# Mutating a nanobody against a bacterial Fe2OG dioxygenase domain-containing protein

The target was a bacterial Fe2OG dioxygenase domain-containing protein: MSLSPVRAWFPTQIYCTPLQTRGLDRLNAELATECRQLRDYDDEGRRWSVKNYPGGYTSYASMNTLHTFSSSFGDLERKLTRHVRAYAKILDMDLRGREIRMSDCWVNIMPENTAHSMHLHPNSFISGTYYVATPAGCPGLKFEDPRLASLMAAPPKLSAARDANRLYTTYPAQAGNVILFESWLRHEVAQNRTSEERISISFNYTWS

The starting nanobody, numbered sequentially along its chain, was: EVQLVESGGGLVQAGGSLRLSCVASGITASKIYAAWYRQPPGNERDWVATILGDFKRYADSVKGRFTVSRDNAKNTLYLQMNSLEPEDTATYYCWDIRRKIWGQGTLVTVSS

The two are predicted to dock like this:
């Protein structure tokens, strides 16, 4: 029984858990090797990254079906799909007998001084990131309150505001973890101020 | 227009060898990010091997028996298949990972 006059409605729900309980080190070593080899051979992705991801590398515009690249990426897809099904169930989504499928899968390699600006994924319903290599102090994944554009007349939040009332929240990037969110949720990655590379694999899912 | 055309399939006895070819048009073979897939009768397509420049990866079921390669002069990707087993019977497809283009496939039948 709540005695508060306030009830919370319309939660934004973000899913975060390790991909699996065992074998993450071996999988990540294989994925990291493949991600770096991909960067070395993906001239088109490197050229696109100069303009659109300065200092870093992404295969977003050049090779975005990496779930078809190797057995390691295929294993990753299979495991991620189990998490996406669980997340869709937690969200009470009615798929009407349609299939959940990974539509895009790409790599991001962020050396020192790279960042990824605030964005969302307009052509899918669930998006996420899997962390392959996360040097100590590397940036996490920052999310924005989806109502922000509607708050123009609202006063600012207190500096001591509870987490549930903040306009932004950041999930740490930890190797072996998967983060899932609905694709309409805006997110960014702050500048990598570490001297080592942050490696992540991002993906989108569709239902049809 | 980019097209991939497979050839070299056929009937072979167990223990035999075949070389499949994937001829690319509309793009040079050195710029193809390619995978070989196979679809056994009545089953889904399974990943076989990937070639990206000099980097090569193989499914566990074919390691040591199959080799991928590229001949830039002929604009062709190859899958050399040795020590063939009846379980290797499938339609083999070439897949361009970047352009998301399948070839039409070539049938390999391995008899016991």
């Amino acid at each position: 029984m709540s005695l508060s006059p306030v009830r919370a409605w319309f939660p934004t729900q973000i899913y975060c858990t390790p991909l699996q309980t065992r074998g993450l080190d071996r999988l990540n070593a294989e994925l990291a090797t493949e991600c770096r080899q991909l960067r070395d051979y993906d001239d088109e992705g490197r050229r696109w990254s100069v303009k659109n991801y300065p200092g870093g590398y992404t295969s977003y515009a050049s090779m975005n079906t990496l779930h078809t690249f190797s057995s390691s990426f295929g294993d990753l897809e299979r495991k991620l799909t189990r998490h996406v099904r669980a997340y869709a169930k937690i969200l009470d989504m009615d798929l009407r007998g349609r299939e959940i499928r990974m539509s895009d899968c790409w790599v991001n390699i962020m050396p020192e001084n790279t960042a990824h600006s605030m964005h969302l994924h307009p052509n899918s319903f669930i998006s996420g990131t899997y962390y392959v290599a996360t040097p100590a102090g590397c940036p996490g994944l920052k999310f924005e309150d989806p109502r922000l554009a509607s708050l123009m007349a609202a006063p600012p939040k207190l500096s001591a505001a509870r987490d549930a009332n903040r306009l932004y929240t950041t999930y740490p990037a930890q190797a072996g973890n998967v983060i899932l969110f609905e694709s309409w949720l805006r997110h960014e990655v702050a500048q990598n101020r570490t001297s080592e590379e942050r490696i992540s694999i991002s993906f989108n899912y569709t239902w049809s | 227009e980019v097209q991939l055309v497979e050839s070299g399939g056929g009937l072979v006895q167990a223990g035999g060898s075949l070389r499949l070819s994937c001829v690319a048009s509309g793009i040079t073979a050195s710029k193809i990010y390619a995978a070989w897939y196979r679809q056994p009768p009545g089953n889904e397509r399974d990943w076989v091997a990937t070639i990206l420049g000099d980097f090569k990866r193989y499914a566990d079921s074919v390691k040591g028996r199959f080799t991928v390669s590229r001949d830039n002069a002929k604009n062709t990707l190859y899958l050399q298949m040795n020590s063939l087993e009846p379980e290797d019977t499938a339609t083999y497809y070439c897949w361009d990972i970047r352009r998301k283009i399948w070839g039409q496939g070539t049938l390999v039948t391995v008899s016991s």

All structures and binding effects described here were predicted by computer, not measured in a laboratory.

1. The first round introduced R57L in the binder's CDR2, where the arginine had formed a salt bridge with target E34. According to the prediction, the mutation made the binder better at holding the target, and the variant became the baseline. The leucine still lay against E34 and also reached target F69, suggesting that nonpolar contact with this ring was worth more than the charge pair.

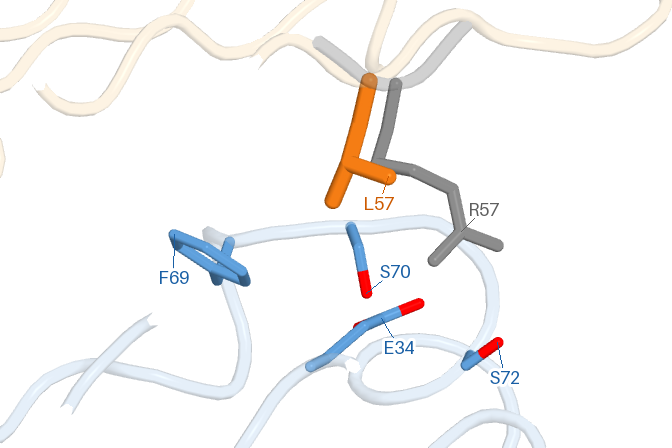
R57L beside target E34, F69 and S70, with the old side chain in gray, the new one in orange and target residues in blue. Only one of the repeated predictions is pictured each time, with dashes for its possible hydrogen bonds; the discussion ignores those that don't recur across predictions.

2. The next round combined F55N in CDR2 with I97H in CDR3. Binder F55 had touched target Q37, Y41 and F69, while I97 had rested on target M63 and F69. Predicted affinity turned out far lower, and the baseline was kept. The variant could not be placed reliably on the target. Both mutations put polar groups against a largely nonpolar surface, a plausible cost, although their effects could not be separated.

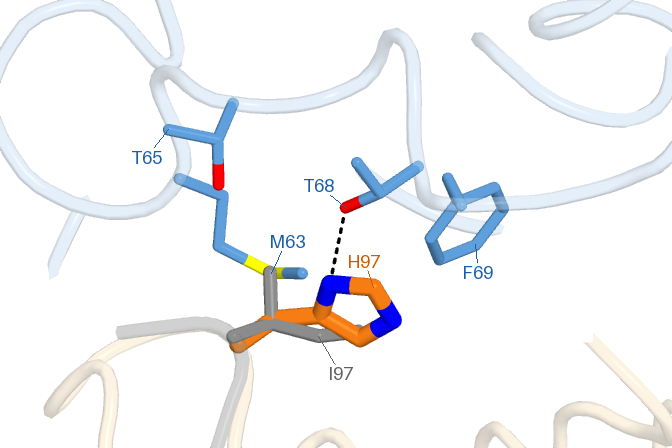
I97H with target M63, T65, T68 and F69.

3. R98K and K100I were made together in CDR3. Binder R98 had formed a salt bridge with target E44, and K100 had hydrogen-bonded to target N64 and touched T65. Modelled binding seemed much weaker than for the baseline, so both were dropped. No dependable binding geometry emerged. Isoleucine could not supply the side-chain hydrogen bond, and lysine, though still positive, may have met E44 less well than arginine's broad guanidinium group.

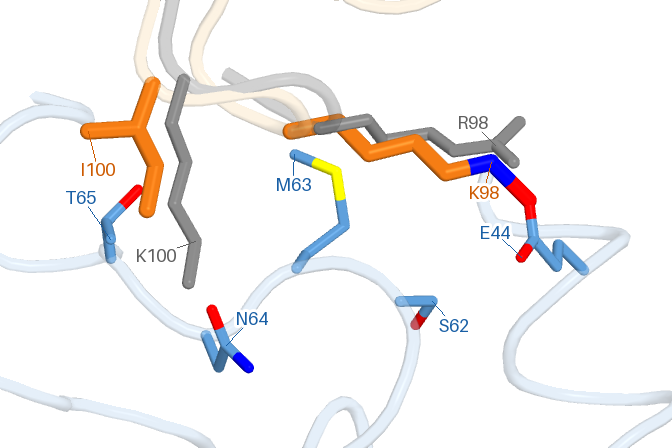
R98K and K100I with target E44, S62, N64 and T65.

4. This round paired A34G in CDR1 with F55L in CDR2. Binder A34 had made no lasting target contact, whereas F55 had lain against target Q37, Y41 and F69. Applied to the baseline, the pair was predicted to favor binding, and both were carried forward. G34 stayed out of contact, and L55 kept Q37 and Y41 but left F69. Binder Y33 gained hydrogen bonds to target D42 and the D43 backbone. Meanwhile, binder W47 lost a hydrogen bond to the F69 backbone, T50 lost its packing against F69, and L52 left target L38. The smaller residues may have let the binder settle toward D42, but neither could be credited alone.

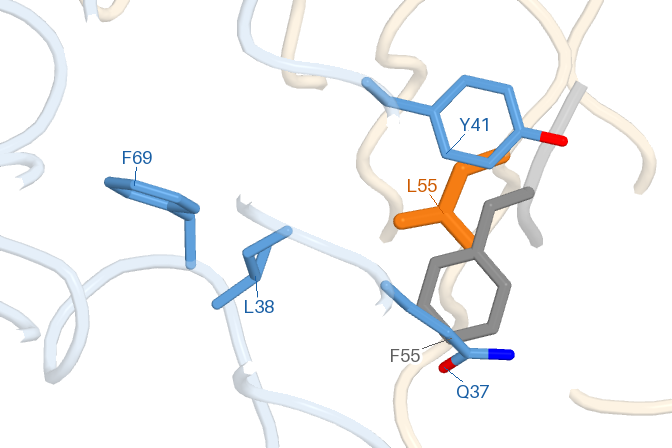
F55L with target Q37, L38, Y41 and F69.

5. L52D and L57F both altered CDR2. Binder L52 had contacted target M63, and L57 had only grazed target E34, F69 and S70. This variant was expected to bind the target far worse, and it was set aside. With no reliable complex to inspect, the cause was uncertain. An aspartate near nonpolar M63 and acidic D42 of the target was a likely liability, though the larger ring at binder position 57 may also have mattered.

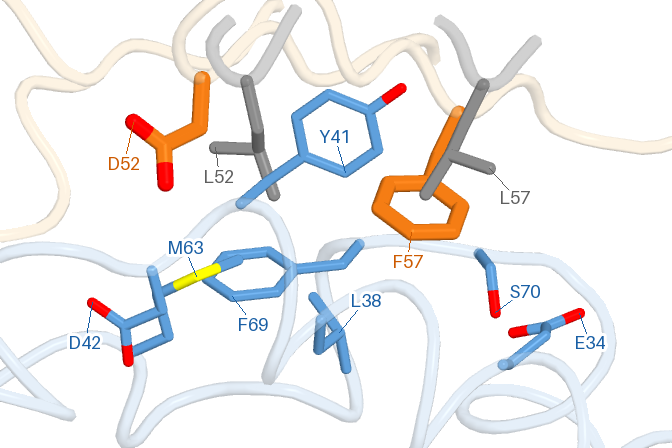
L52D and L57F with target E34, L38, Y41, D42, M63 and F69.

6. K56T changed a CDR2 lysine that had no persistent contact with the target. According to the prediction, it left the binder about as good at holding the target as before, and the baseline kept its lysine. The threonine found no steady partner either, which probably explained why the loss of charge and length mattered so little.

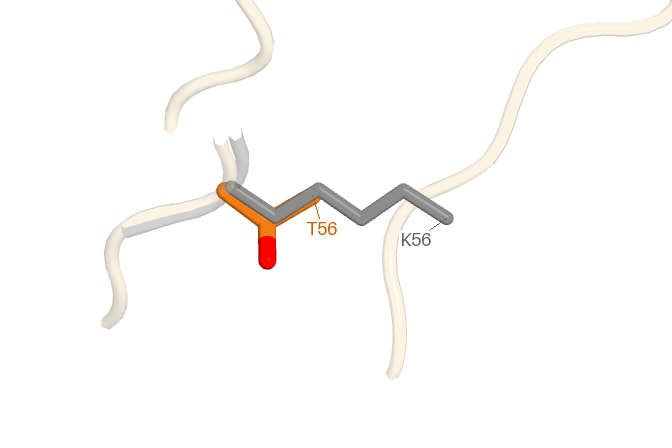
K56T, with no target residue close enough to be drawn.

7. T50N replaced a CDR2 threonine that had hydrogen-bonded to the backbone of target F69. Computed affinity turned out much lower, so the threonine stayed. Asparagine kept a bond to that backbone, and binder L52 gained contact with target L38, Y41 and F69. However, binder Y33 lost its packing and backbone hydrogen bond with target E44, and framework Y37 lost a hydrogen bond to target T68. The longer side chain may have preserved its own bond by shifting the binder at the expense of others.

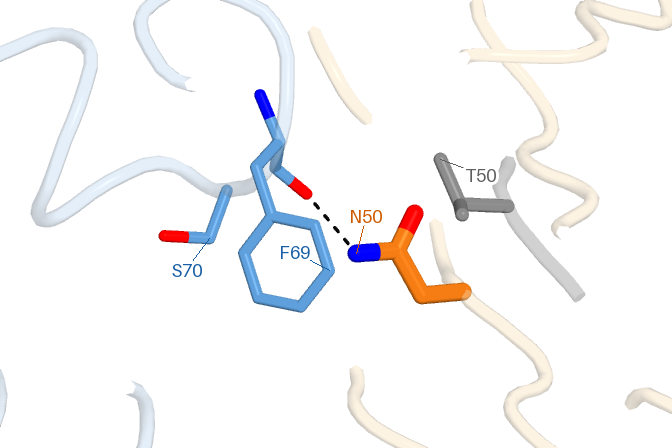
T50N with target F69 and S70.

8. D54I in CDR2 was combined with K100T in CDR3. Binder D54 had leaned on target Y41, and K100 had hydrogen-bonded to target N64. Predicted binding strength appeared far below that of the baseline, and neither mutation was retained. The variant had no convincing placement on the target. Threonine may have been too short to reach N64, or isoleucine may have disturbed the CDR2 turn, but no contacts were available to decide.

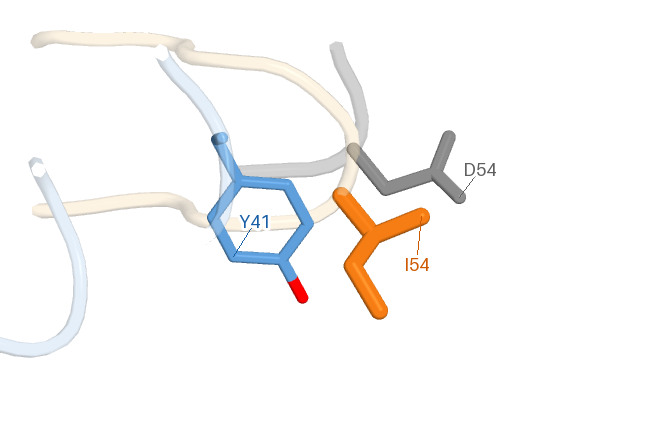
D54I with target Y41.

9. T28P in CDR1 came with L52I in CDR2. Binder T28 had no stable target contact, and L52 had touched target M63. Added to the baseline, the two mutations favored binding in the prediction, and both were adopted. P28 remained off the interface, while I52 rested on target Y41 instead of M63. Binder L55 gained target L38, although R98 lost target S62 and K100 lost its hydrogen bond to target N64. Isoleucine's branching may have fitted CDR2 more closely to the target helix, and proline may have stiffened CDR1. The round did not distinguish these possibilities.

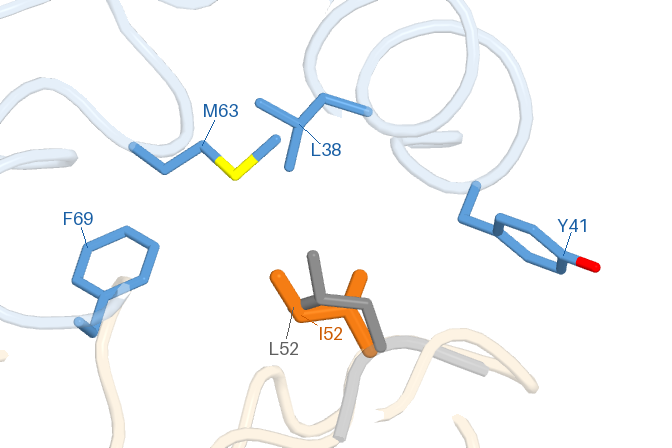
L52I with target L38, Y41, M63 and F69.

10. L55R changed the CDR2 leucine that had nestled against target Q37, L38 and Y41. The modelled variant bound the target far worse, and the baseline stood. No trustworthy arrangement of the complex was found. Because this mutation was made alone, it pointed directly at binder position 55, where a long, charged side chain probably suited the leucine and tyrosine of the target helix poorly.

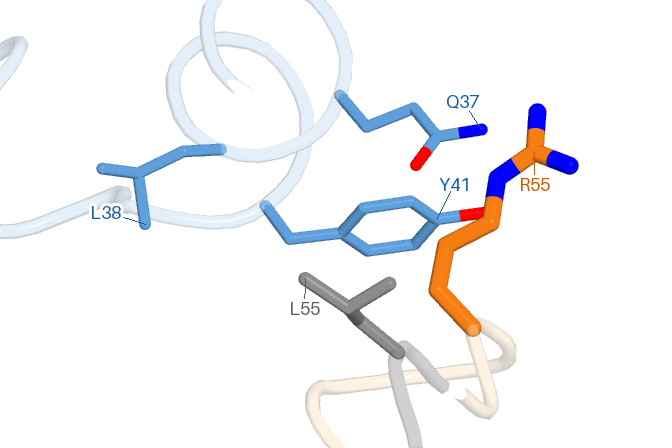
L55R with target Q37, L38 and Y41.

11. T50V in CDR2 was paired with R98H in CDR3. Binder T50 had hydrogen-bonded to the target F69 backbone, and R98 had formed the salt bridge with target E44. According to the prediction, the pair made the binder worse at holding the target, and it was discarded. Valine touched F69 but had no hydroxyl for the bond. Histidine lay against target E44 and S62 and bonded to the A61 and S62 backbones, without a salt bridge. Binder K100 regained its bond to target N64, while D54 left target Y41 and L55 left target L38. The new hydrogen bonds apparently did not repay these losses.

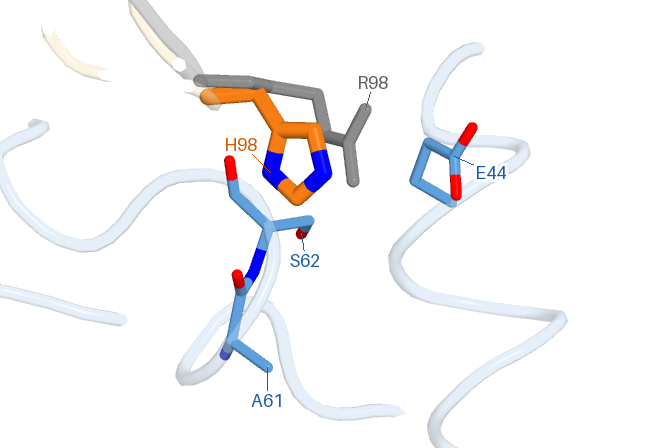
R98H with target E44, A61 and S62.

12. I52L and L57R returned two CDR2 positions to their starting residues. Binder I52 had contacted target Y41, and L57 had brushed target E34, F69 and S70. Predicted affinity came out far lower, so the baseline was unchanged. L52 still touched Y41, and R57 recovered the E34 salt bridge, touched F69 and hydrogen-bonded to target Q37. Yet binder D54 lost Y41 and L55 lost target L38. The result agreed with rounds 1 and 9, and suggested that close packing on this helix counted for more than added polar contacts.

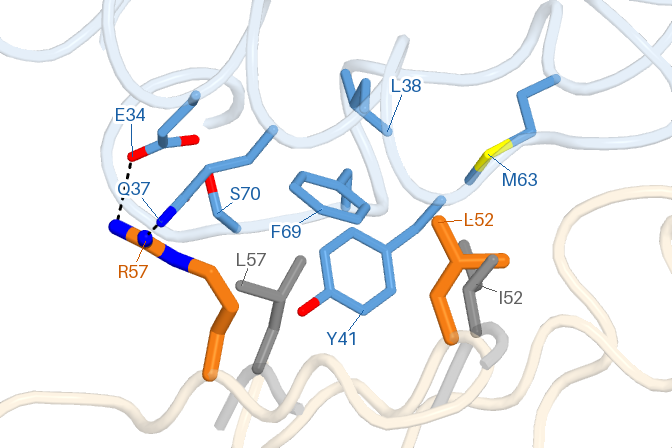
I52L and L57R with target E34, Q37, L38, Y41 and F69.

13. I52Y and G53L enlarged neighboring CDR2 residues. Binder I52 had sat against target Y41, which G53 had barely reached. Applied to the baseline, the pair was computed to disfavor binding strongly, and it was not kept. Y52 contacted target L38, D42 and M63 and hydrogen-bonded to D42, while L53 only skimmed the surface. Binder T50, L55 and L57 gained packing on target F69, but Y33 lost its contacts with D42 and its bond to the target D43 backbone. The added bulk seemed to have displaced Y33 from its partners.

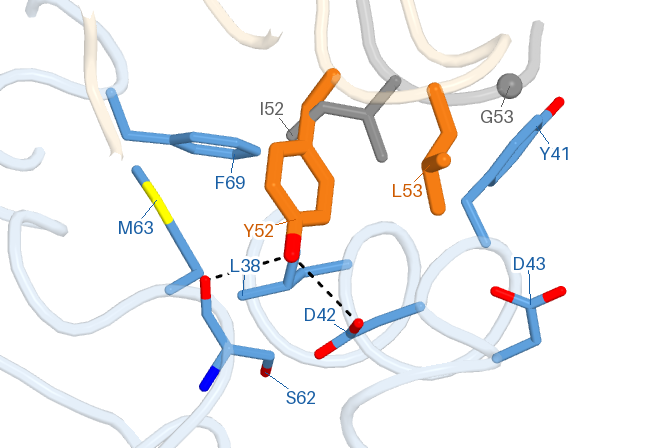
I52Y and G53L with target L38, Y41, D42, D43 and M63.

14. Y33D in CDR1 was combined with I52E in CDR2. Binder Y33 had touched target D42, E44 and M63, hydrogen-bonding to D42 and the backbones of D43 and E44, while I52 had touched target Y41. This variant was predicted to bind much worse and was rejected. It had no well-defined position on the target. The new carboxylates were probably repelled by the acidic stretch from D42 to E44, and the tyrosine ring was no longer there to pack against it.

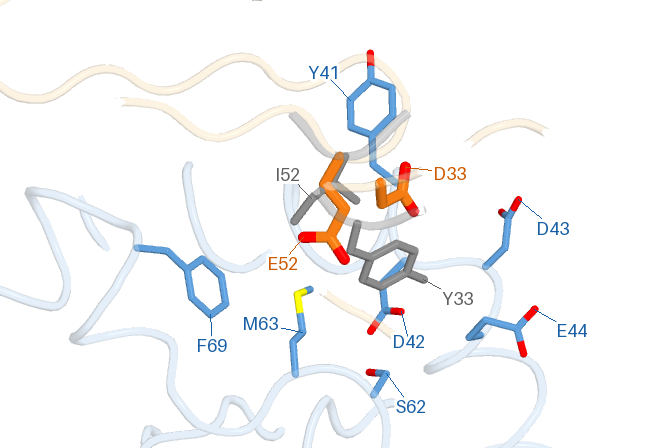
Y33D and I52E, laid onto the earlier design's pose, with target Y41, D42, D43, E44 and M63.

15. T50W and L55T were made together in CDR2. Binder T50 had bonded to the target F69 backbone, and L55 had covered target Q37, L38 and Y41. Going by the prediction, the mutations left the binder far less able to hold the target, and neither was carried forward. No reliable complex was obtained. Tryptophan may have been too large for the threonine's place, and threonine too small and polar for the leucine's.

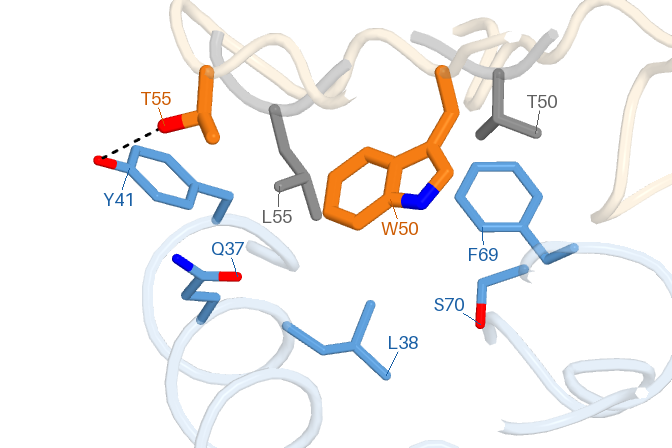
T50W and L55T with target Q37, L38, Y41, F69 and S70.

16. L57I and Y58F changed adjacent CDR2 residues. Binder L57 had lightly touched target E34, F69 and S70, and the backbone of Y58 had hydrogen-bonded to target S71. Computed affinity turned out lower, and the baseline remained. I57 had no steady contact, F58 only grazed S71, and binder L55 lost target L38. Since the lost hydrogen bond came from the binder's backbone, a small shift of this segment was a likelier explanation than any direct role for the tyrosine hydroxyl in that bond.

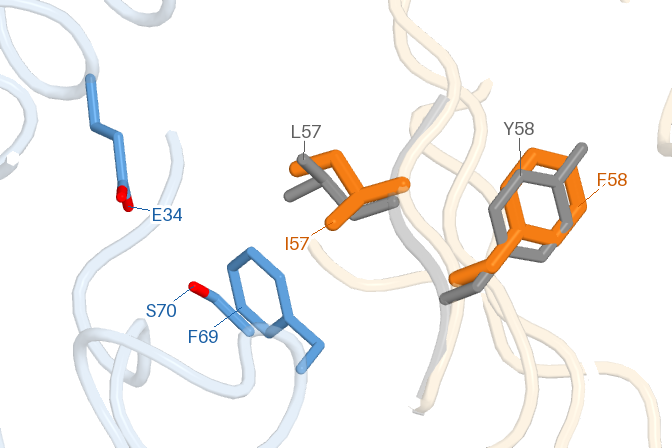
L57I and Y58F with target E34, F69 and S70.

17. L55Y and A59Y placed tyrosines in CDR2. Binder L55 had contacted target Q37, L38 and Y41, while A59 had just reached target S71. Modelled binding seemed weaker than for the baseline, so both were left out. Y55 hydrogen-bonded to Q37 and touched Y41 and target F69, but not L38. Y59 lay against S71 and binder R98 gained target S62, while D54 lost Y41. As in round 4, leucine may have fitted position 55 better than a ring, though neither round isolated that change.

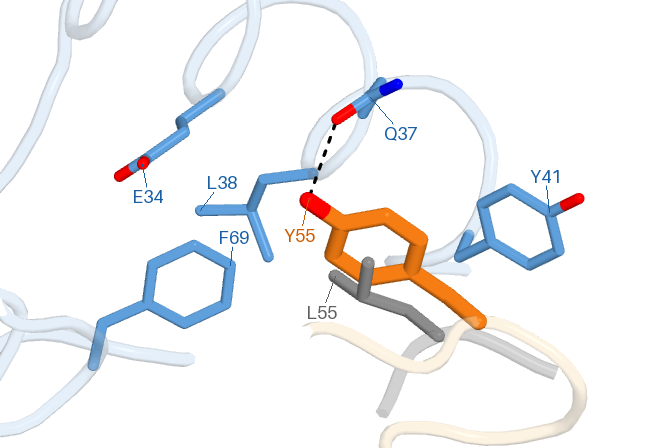
L55Y with target Q37, L38, Y41 and F69.

The best design overall was the baseline established in round 9, carrying T28P, A34G, L52I, F55L and R57L. It was predicted to bind far better than the starting nanobody, with a confidently modelled interface.

Its sequence was: EVQLVESGGGLVQAGGSLRLSCVASGIPASKIYGAWYRQPPGNERDWVATIIGDLKLYADSVKGRFTVSRDNAKNTLYLQMNSLEPEDTATYYCWDIRRKIWGQGTLVTVSS

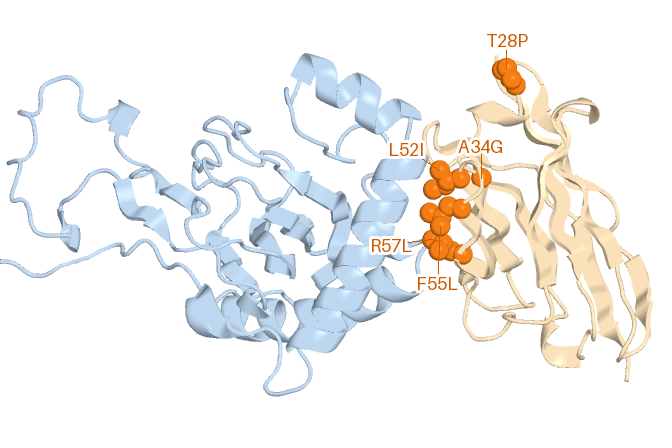
The final complex, with the target in pale blue, the binder in pale orange and the side chains that differ from the start as orange spheres.

For this target, the predictions favored medium-sized aliphatic side chains in CDR2, facing the helix from target E34 to Y41 and the nearby F69. Binder I52 and D54 rested on Y41, and L55 covered Q37, L38 and Y41. At binder position 57, a lightly contacting leucine was preferred to a salt-bridging arginine. Binder I97 extended the nonpolar surface over target M63 and F69, and framework W47 lay along target T68 to S71.

Around that surface, the favored design kept closely fitted polar groups. Binder Y33 engaged target D42 to E44, framework Y37 bonded to target T68, the small hydroxyl side chain of T50 met the target F69 backbone, and the Y58 backbone met target S71. Binder R98 supplied a positive charge for target E44. P28 and G34 made no steady target contact, and their individual value remained unknown.

The predictions argued most directly against arginine at binder position 55 and asparagine at 50. Paired mutations also cautioned against acidic residues at 33 and 52, added bulk at 50, 52 and 53, and replacing I97 or R98. New contacts were not enough by themselves: variants that gained them while loosening Y33 from the acidic stretch, or D54 and L55 from the helix, were predicted to bind worse.